Client: My target is the regulatory protein ArsR from Fluviicola: MGAKKKHIFKHETNRNAELGLIVSASARIEILEYLDNHQIMNIPMLEQFIPLHKKTLNHHVSLIERCGLIKGYYLGNTYFWSKNEDMLEEWDKIRWSFTT

My starting design is a 78-residue minibinder: MKLPLDSIAQFYVSMYEEAANEVLRTGDVSESALEVLSLLKINALKRIEKSSLYSKEAEDEFNAYAREVERKVEKLMQ

How does it sit on the target?

Consultant: All the structures and binding effects here are computed, and none is measured. The binder uses two helices. On the first, Ile8, Phe11, Tyr12 and Met15 cover a patch around target Met45 and Phe49, while Glu22 and Val23 reach target Leu75. On the second, Val36, Leu39 and Leu40 gather around target Ile40, flanked by Ser32 and Asn43, which hydrogen-bond to the target's backbone. Each mutant is compared with the template, meaning the best design so far.

Client: Binder Leu40 rests against target Ile40, Met45 and Phe80. Is the Leu40Gly mutant a stronger or weaker binder than the starting template?

Consultant: Far weaker, by prediction, and no reliable bound arrangement emerges. Glycine probably leaves a hole in the interface and loosens the helix.

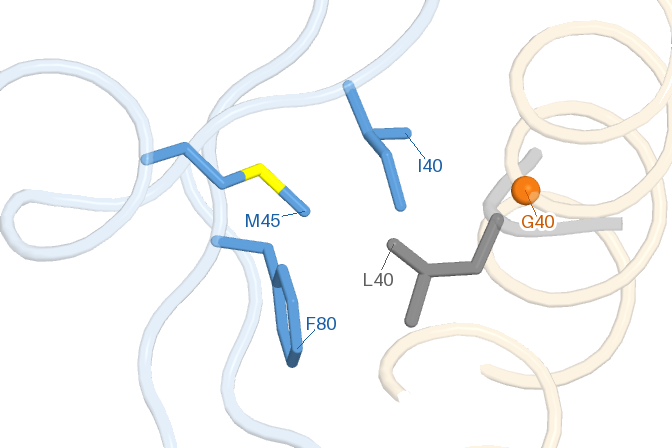
Leu40Gly beside target Ile40, Met45 and Phe80, with the old side chain gray, the new one orange and target residues blue. Dashes in these pictures mark polar contacts in a single prediction; the text follows the consensus of the predictions, so the two can differ.

Client: Binder Glu22 touches target Leu75 and Gly76. Is Glu22Tyr a stronger binder than the template?

Consultant: No, it is predicted to be equivalent, so Glu22 stays. Tyrosine meets the same residues, while binder Val23 loses target Leu75. The ring may simply trade one contact for another.

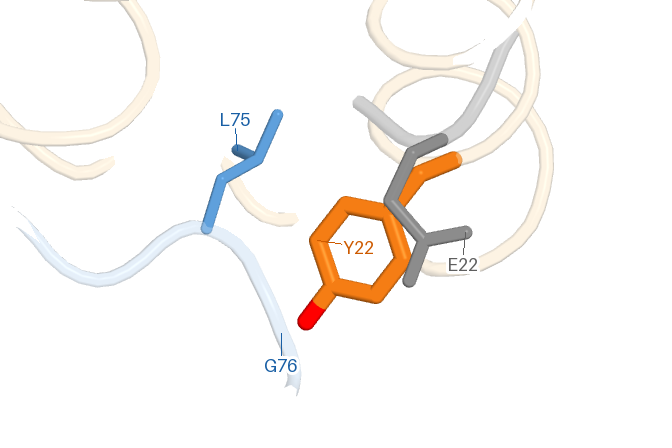
Glu22Tyr beside target Leu75 and Gly76.

Client: Glu35, on the binder's second helix, lies against target Tyr73. Would Glu35Lys be a stronger or a weaker candidate?

Consultant: Much stronger, the predictions suggest, and it becomes the template. Lysine also lies against Tyr73, so the contacts alone don't explain the gain. A positive charge may be a better neighbor for target Glu85.

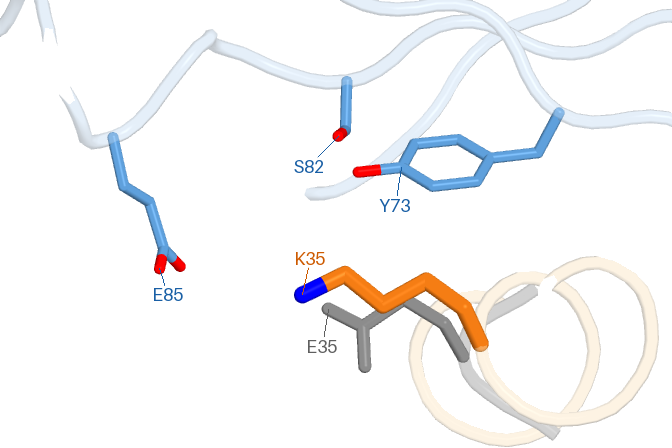
Glu35Lys with target Tyr73, Ser82 and Glu85.

Client: Binder Ala33 only grazes target Tyr74 and Leu75. Tell me plainly whether Ala33Val helps or harms.

Consultant: It harms predicted binding badly. Valine presses on Leu75, but binder Ser32 loses its hydrogen bond to the Tyr74 backbone, and binder Ile8 and Met15 lose contacts too. Despite a new bond from binder Asn43 to the backbone of target His38, the branched side chain seems to shift the binder off its seat.

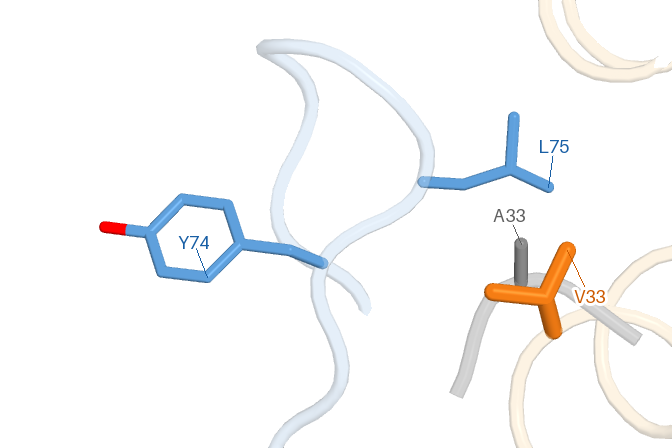
Ala33Val beside target Tyr74 and Leu75.

Client: Binder Lys35 contacts target Tyr73, and binder Leu37 just brushes target Leu75. Does combining Lys35Leu with Leu37Glu hurt binding?

Consultant: Yes, it is predicted to hurt. Leu35 keeps the Tyr73 contact, and Glu37 finds no lasting partner. Binder Ser32 loses its backbone bond, and binder Asn43 trades its bond to target Gln39 for one to His38. Both substitutions make the binder more negative, which may matter, but neither can be blamed alone.

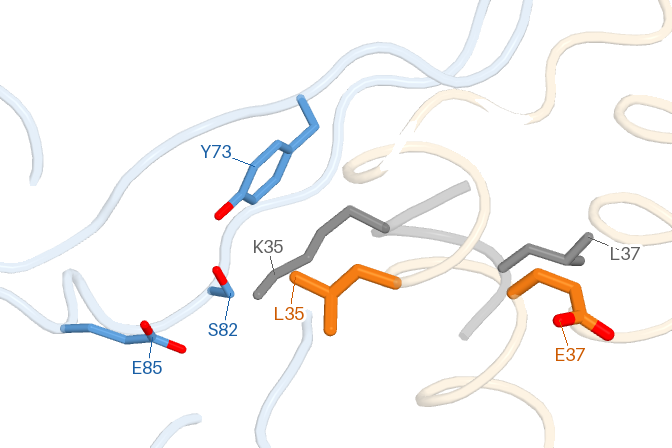
Lys35Leu and Leu37Glu with target Tyr73, Ser82 and Glu85.

Client: Binder Asn43 hydrogen-bonds to the backbone of target Gln39 and Ile40, in a loop. Is Asn43Met stronger or weaker than the template?

Consultant: Far weaker in the modelling. Methionine touches target His38 but makes neither bond, and binder Ile42 loses target Gln39. The loop's backbone apparently needs a polar partner such as asparagine, whose amide both donates and accepts hydrogen bonds.

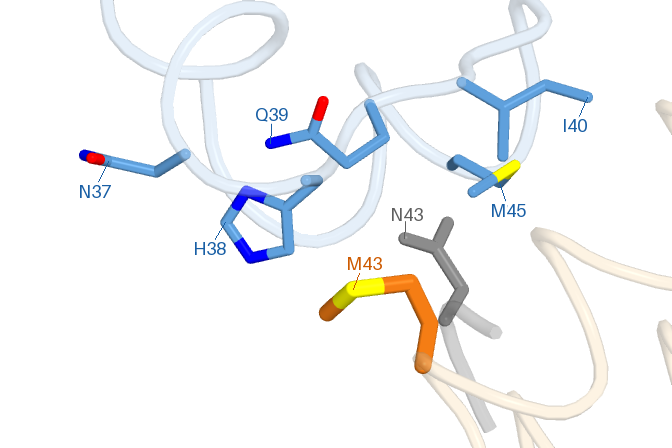
Asn43Met with target Asn37, His38, Gln39, Ile40 and Met45.

Client: Binder Glu22 touches target Leu75, and binder Ala33 skims target Tyr74 and Leu75. Does Glu22Tyr with Ala33Trp make a stronger binder?

Consultant: No, a far weaker one is predicted, with no dependable placement on the target. Glu22Tyr alone is neutral in the starting design, so suspicion falls on tryptophan, probably too large where even valine does poorly.

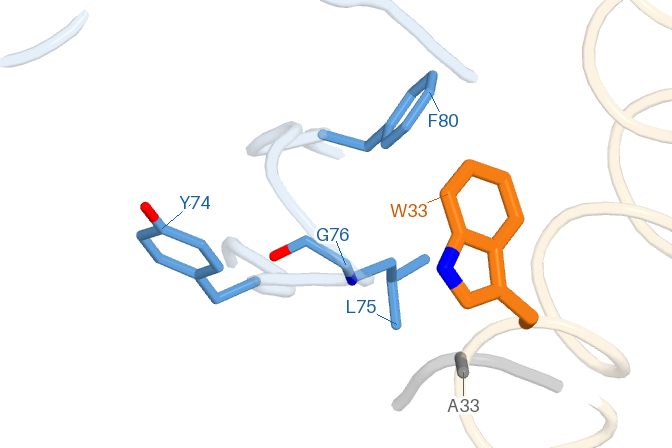
Ala33Trp with target Tyr74, Leu75, Gly76 and Phe80.

Client: Ile42, on the binder's second helix, leans on target Gln39. Would Ile42Tyr be a stronger or a weaker candidate?

Consultant: Weaker, it seems from the prediction. Tyrosine still reaches Gln39, but binder Asn43 loses its backbone bonds to target Gln39 and Ile40. The bulky ring may hold that loop away.

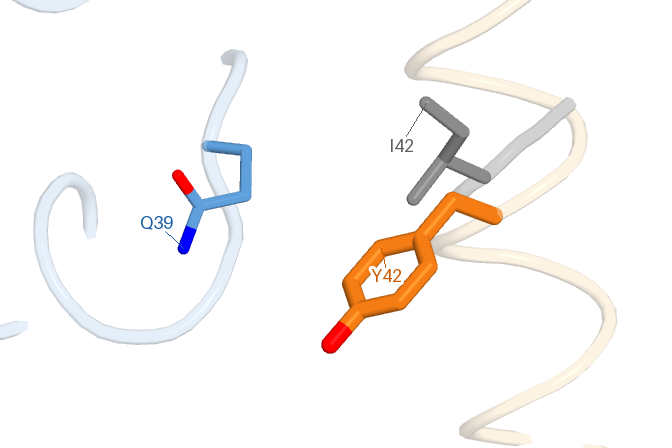
Ile42Tyr beside target Gln39.

Client: At that same contact with target Gln39, does Ile42Val help or harm?

Consultant: Neither, really: predicted binding is similar, and Ile42 stays. Valine keeps the contact without disturbing its neighbors, so isoleucine's extra carbon appears dispensable.

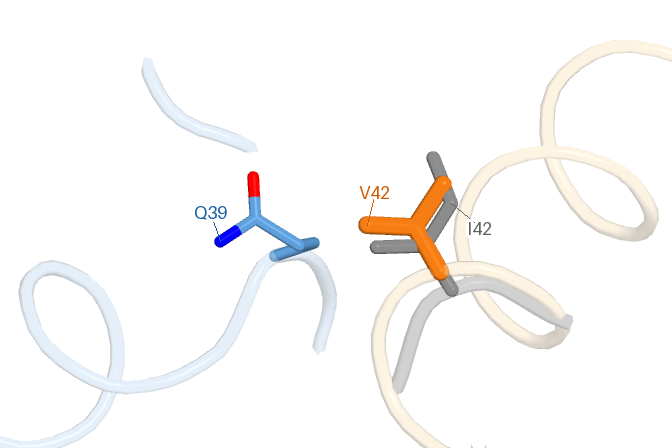
Ile42Val beside target Gln39.

Client: Farther along that helix, Lys46 scarcely reaches target Asn37 and Gln39. Does Lys46Asn hurt binding?

Consultant: No, it is predicted to help, and it joins Lys35 in the template. Asparagine makes no persistent contact with the target, so the contacts leave this gain unexplained.

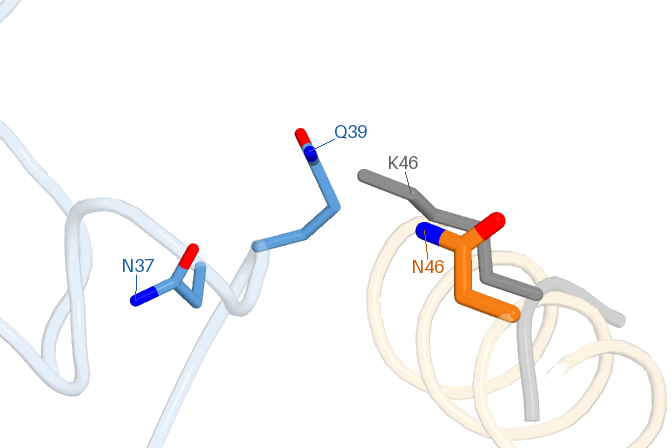
Lys46Asn with target Asn37 and Gln39.

Client: In this template, binder Arg47 only brushes target His38 and Phe49. Is Arg47Asn a stronger or weaker binder?

Consultant: Neither; it is modelled about on par, and the template is unchanged. Asparagine grazes His38, and binder Ile8 loses target Phe49. Neither the arginine nor that Ile8 contact seems essential.

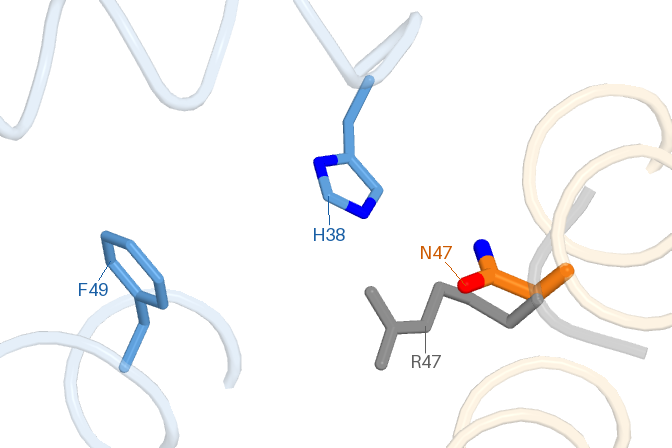
Arg47Asn with target His38 and Phe49.

Client: Binder Leu40 sits against target Ile40, Met45 and Phe80, while binder Arg47 still has those faint contacts. Does Leu40Gln with Arg47Asn make a stronger binder?

Consultant: Yes, it is predicted to be stronger, and both substitutions enter the template. Gln40 keeps target Ile40 and Met45 but not Phe80, and Asn47 skims target His38. Binder Phe11 takes over from Ile8 on target Phe49, and binder Val36 loses target Tyr73. Since Arg47Asn alone is neutral, Leu40Gln probably drives the gain, at least in this pairing. Unlike glycine, glutamine is long enough to pack, and its polar tip may suit a partly exposed site.

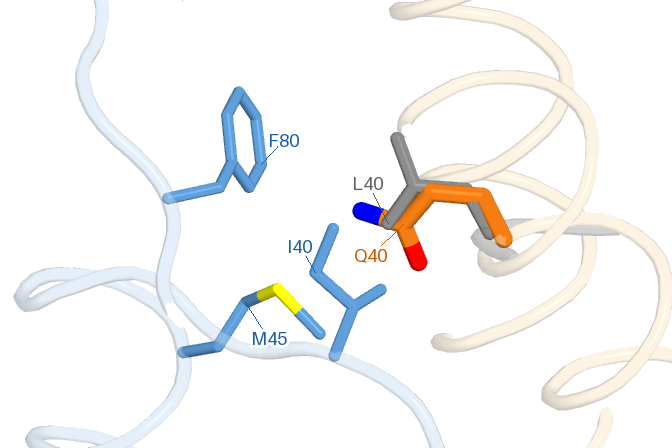
Leu40Gln with target Ile40, Met45 and Phe80.

Client: Val23, on the binder's first helix, contacts target Leu75. Would Val23Met be a stronger or a weaker candidate?

Consultant: Neither; it looks equivalent in the prediction, so Val23 stays. Methionine keeps Leu75, while binder Glu22 loses it. Binder Asp28 now touches Leu75 and bonds to the backbone of target Gly76, and binder Ala33 makes a backbone-to-backbone bond with target Tyr74. Extra contacts evidently need not improve predicted binding.

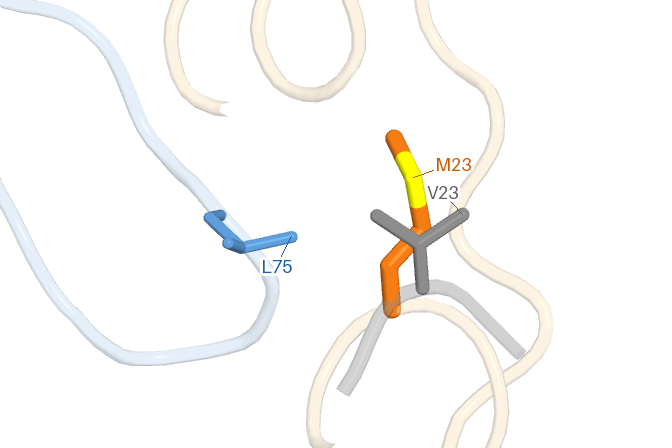
Val23Met beside target Leu75.

Client: Binder Val36 nestles among target Ile40, Leu75 and Phe80. Tell me plainly whether Val36Ile helps or harms.

Consultant: It harms predicted binding. Isoleucine keeps those partners and adds target Tyr73, to which binder Lys35 now hydrogen-bonds. However, binder Ser32 loses its bond to the target Tyr74 backbone. The added bulk may lift the helix off that strand.

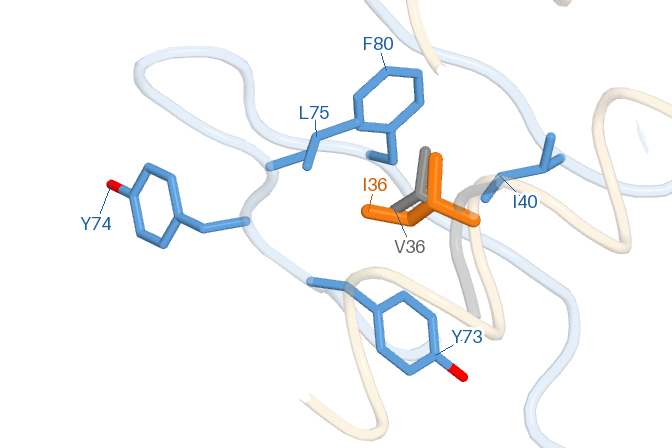
Val36Ile with target Ile40, Tyr73, Tyr74, Leu75 and Phe80.

Client: Back at binder Ala33, with its light touch on target Tyr74 and Leu75, does Ala33Gly hurt?

Consultant: No, computed binding is essentially unchanged, and Ala33 stays. Glycine grazes the same residues. Taken with valine and tryptophan, this suggests the position mainly needs to be small.

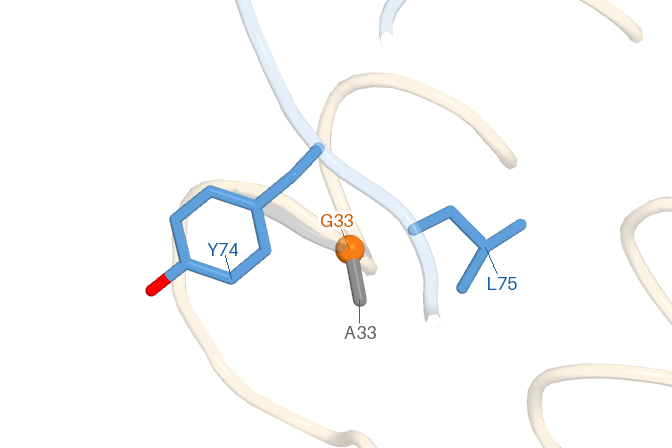
Ala33Gly beside target Tyr74 and Leu75.

Client: And at binder Val36, against target Ile40, Leu75 and Phe80, is Val36Leu stronger or weaker than the template?

Consultant: It is expected to be far weaker, and no trustworthy complex emerges. Leucine is larger than valine and branches farther from the backbone than isoleucine, so it probably fits this snug site worst.

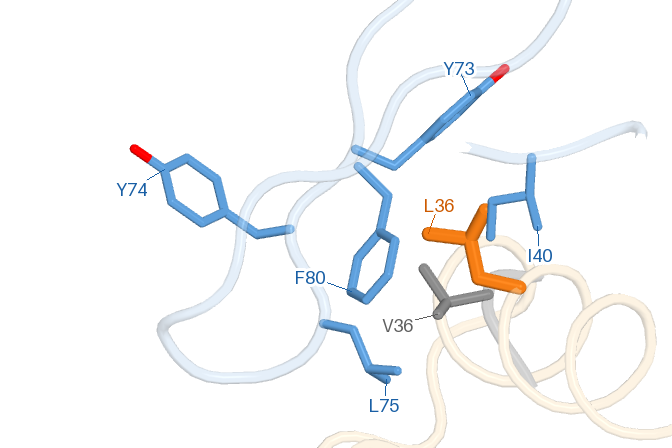
Val36Leu with target Ile40, Tyr73, Tyr74, Leu75 and Phe80.

Client: Which design is best overall?

Consultant: The one carrying Glu35Lys, Leu40Gln, Lys46Asn and Arg47Asn. It is predicted to bind far better than the start, with a confidently modelled interface. Its sequence is: MKLPLDSIAQFYVSMYEEAANEVLRTGDVSESALKVLSLQKINALNNIEKSSLYSKEAEDEFNAYAREVERKVEKLMQ

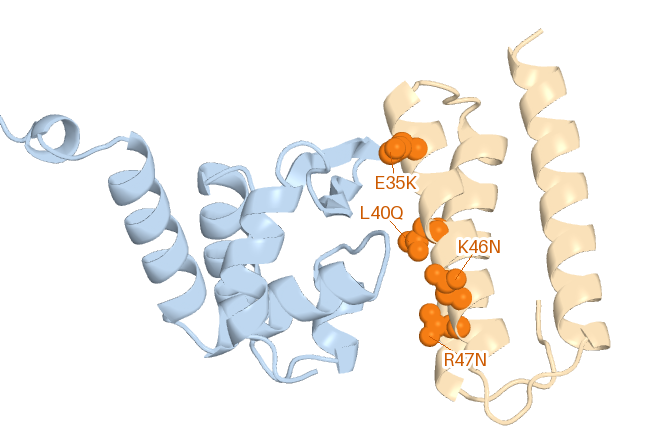
The final complex, with the target pale blue, the binder pale orange and side chains that differ from the start as orange spheres.

Client: So what does this target want from a binder?

Consultant: The predictions favor a second helix that sits close, held by hydrogen bonds from binder Ser32 to the target Tyr74 backbone and from binder Asn43 to the backbone of target Gln39 and Ile40. Between those anchors, they favor alanine or glycine at 33, lysine at 35 against target Tyr73, and valine at 36 among target Ile40, Leu75 and Phe80. Binder position 40 seems to need a side chain that reaches target Ile40 and Met45, with glutamine preferred to leucine alongside Asn47. Isoleucine or valine serves at 42, and asparagine outranks lysine at 46.

On the first helix, Phe11, Tyr12 and Met15 cover the target's Met45 patch, though no mutant tests them. Binder positions 22, 23 and 47 tolerate the single substitutions tried. The predictions disfavor glycine at 40, methionine in place of the amide at 43, and extra bulk at 33, 36 or 42, where larger side chains tend to cost the hydrogen bonds to the target's backbone.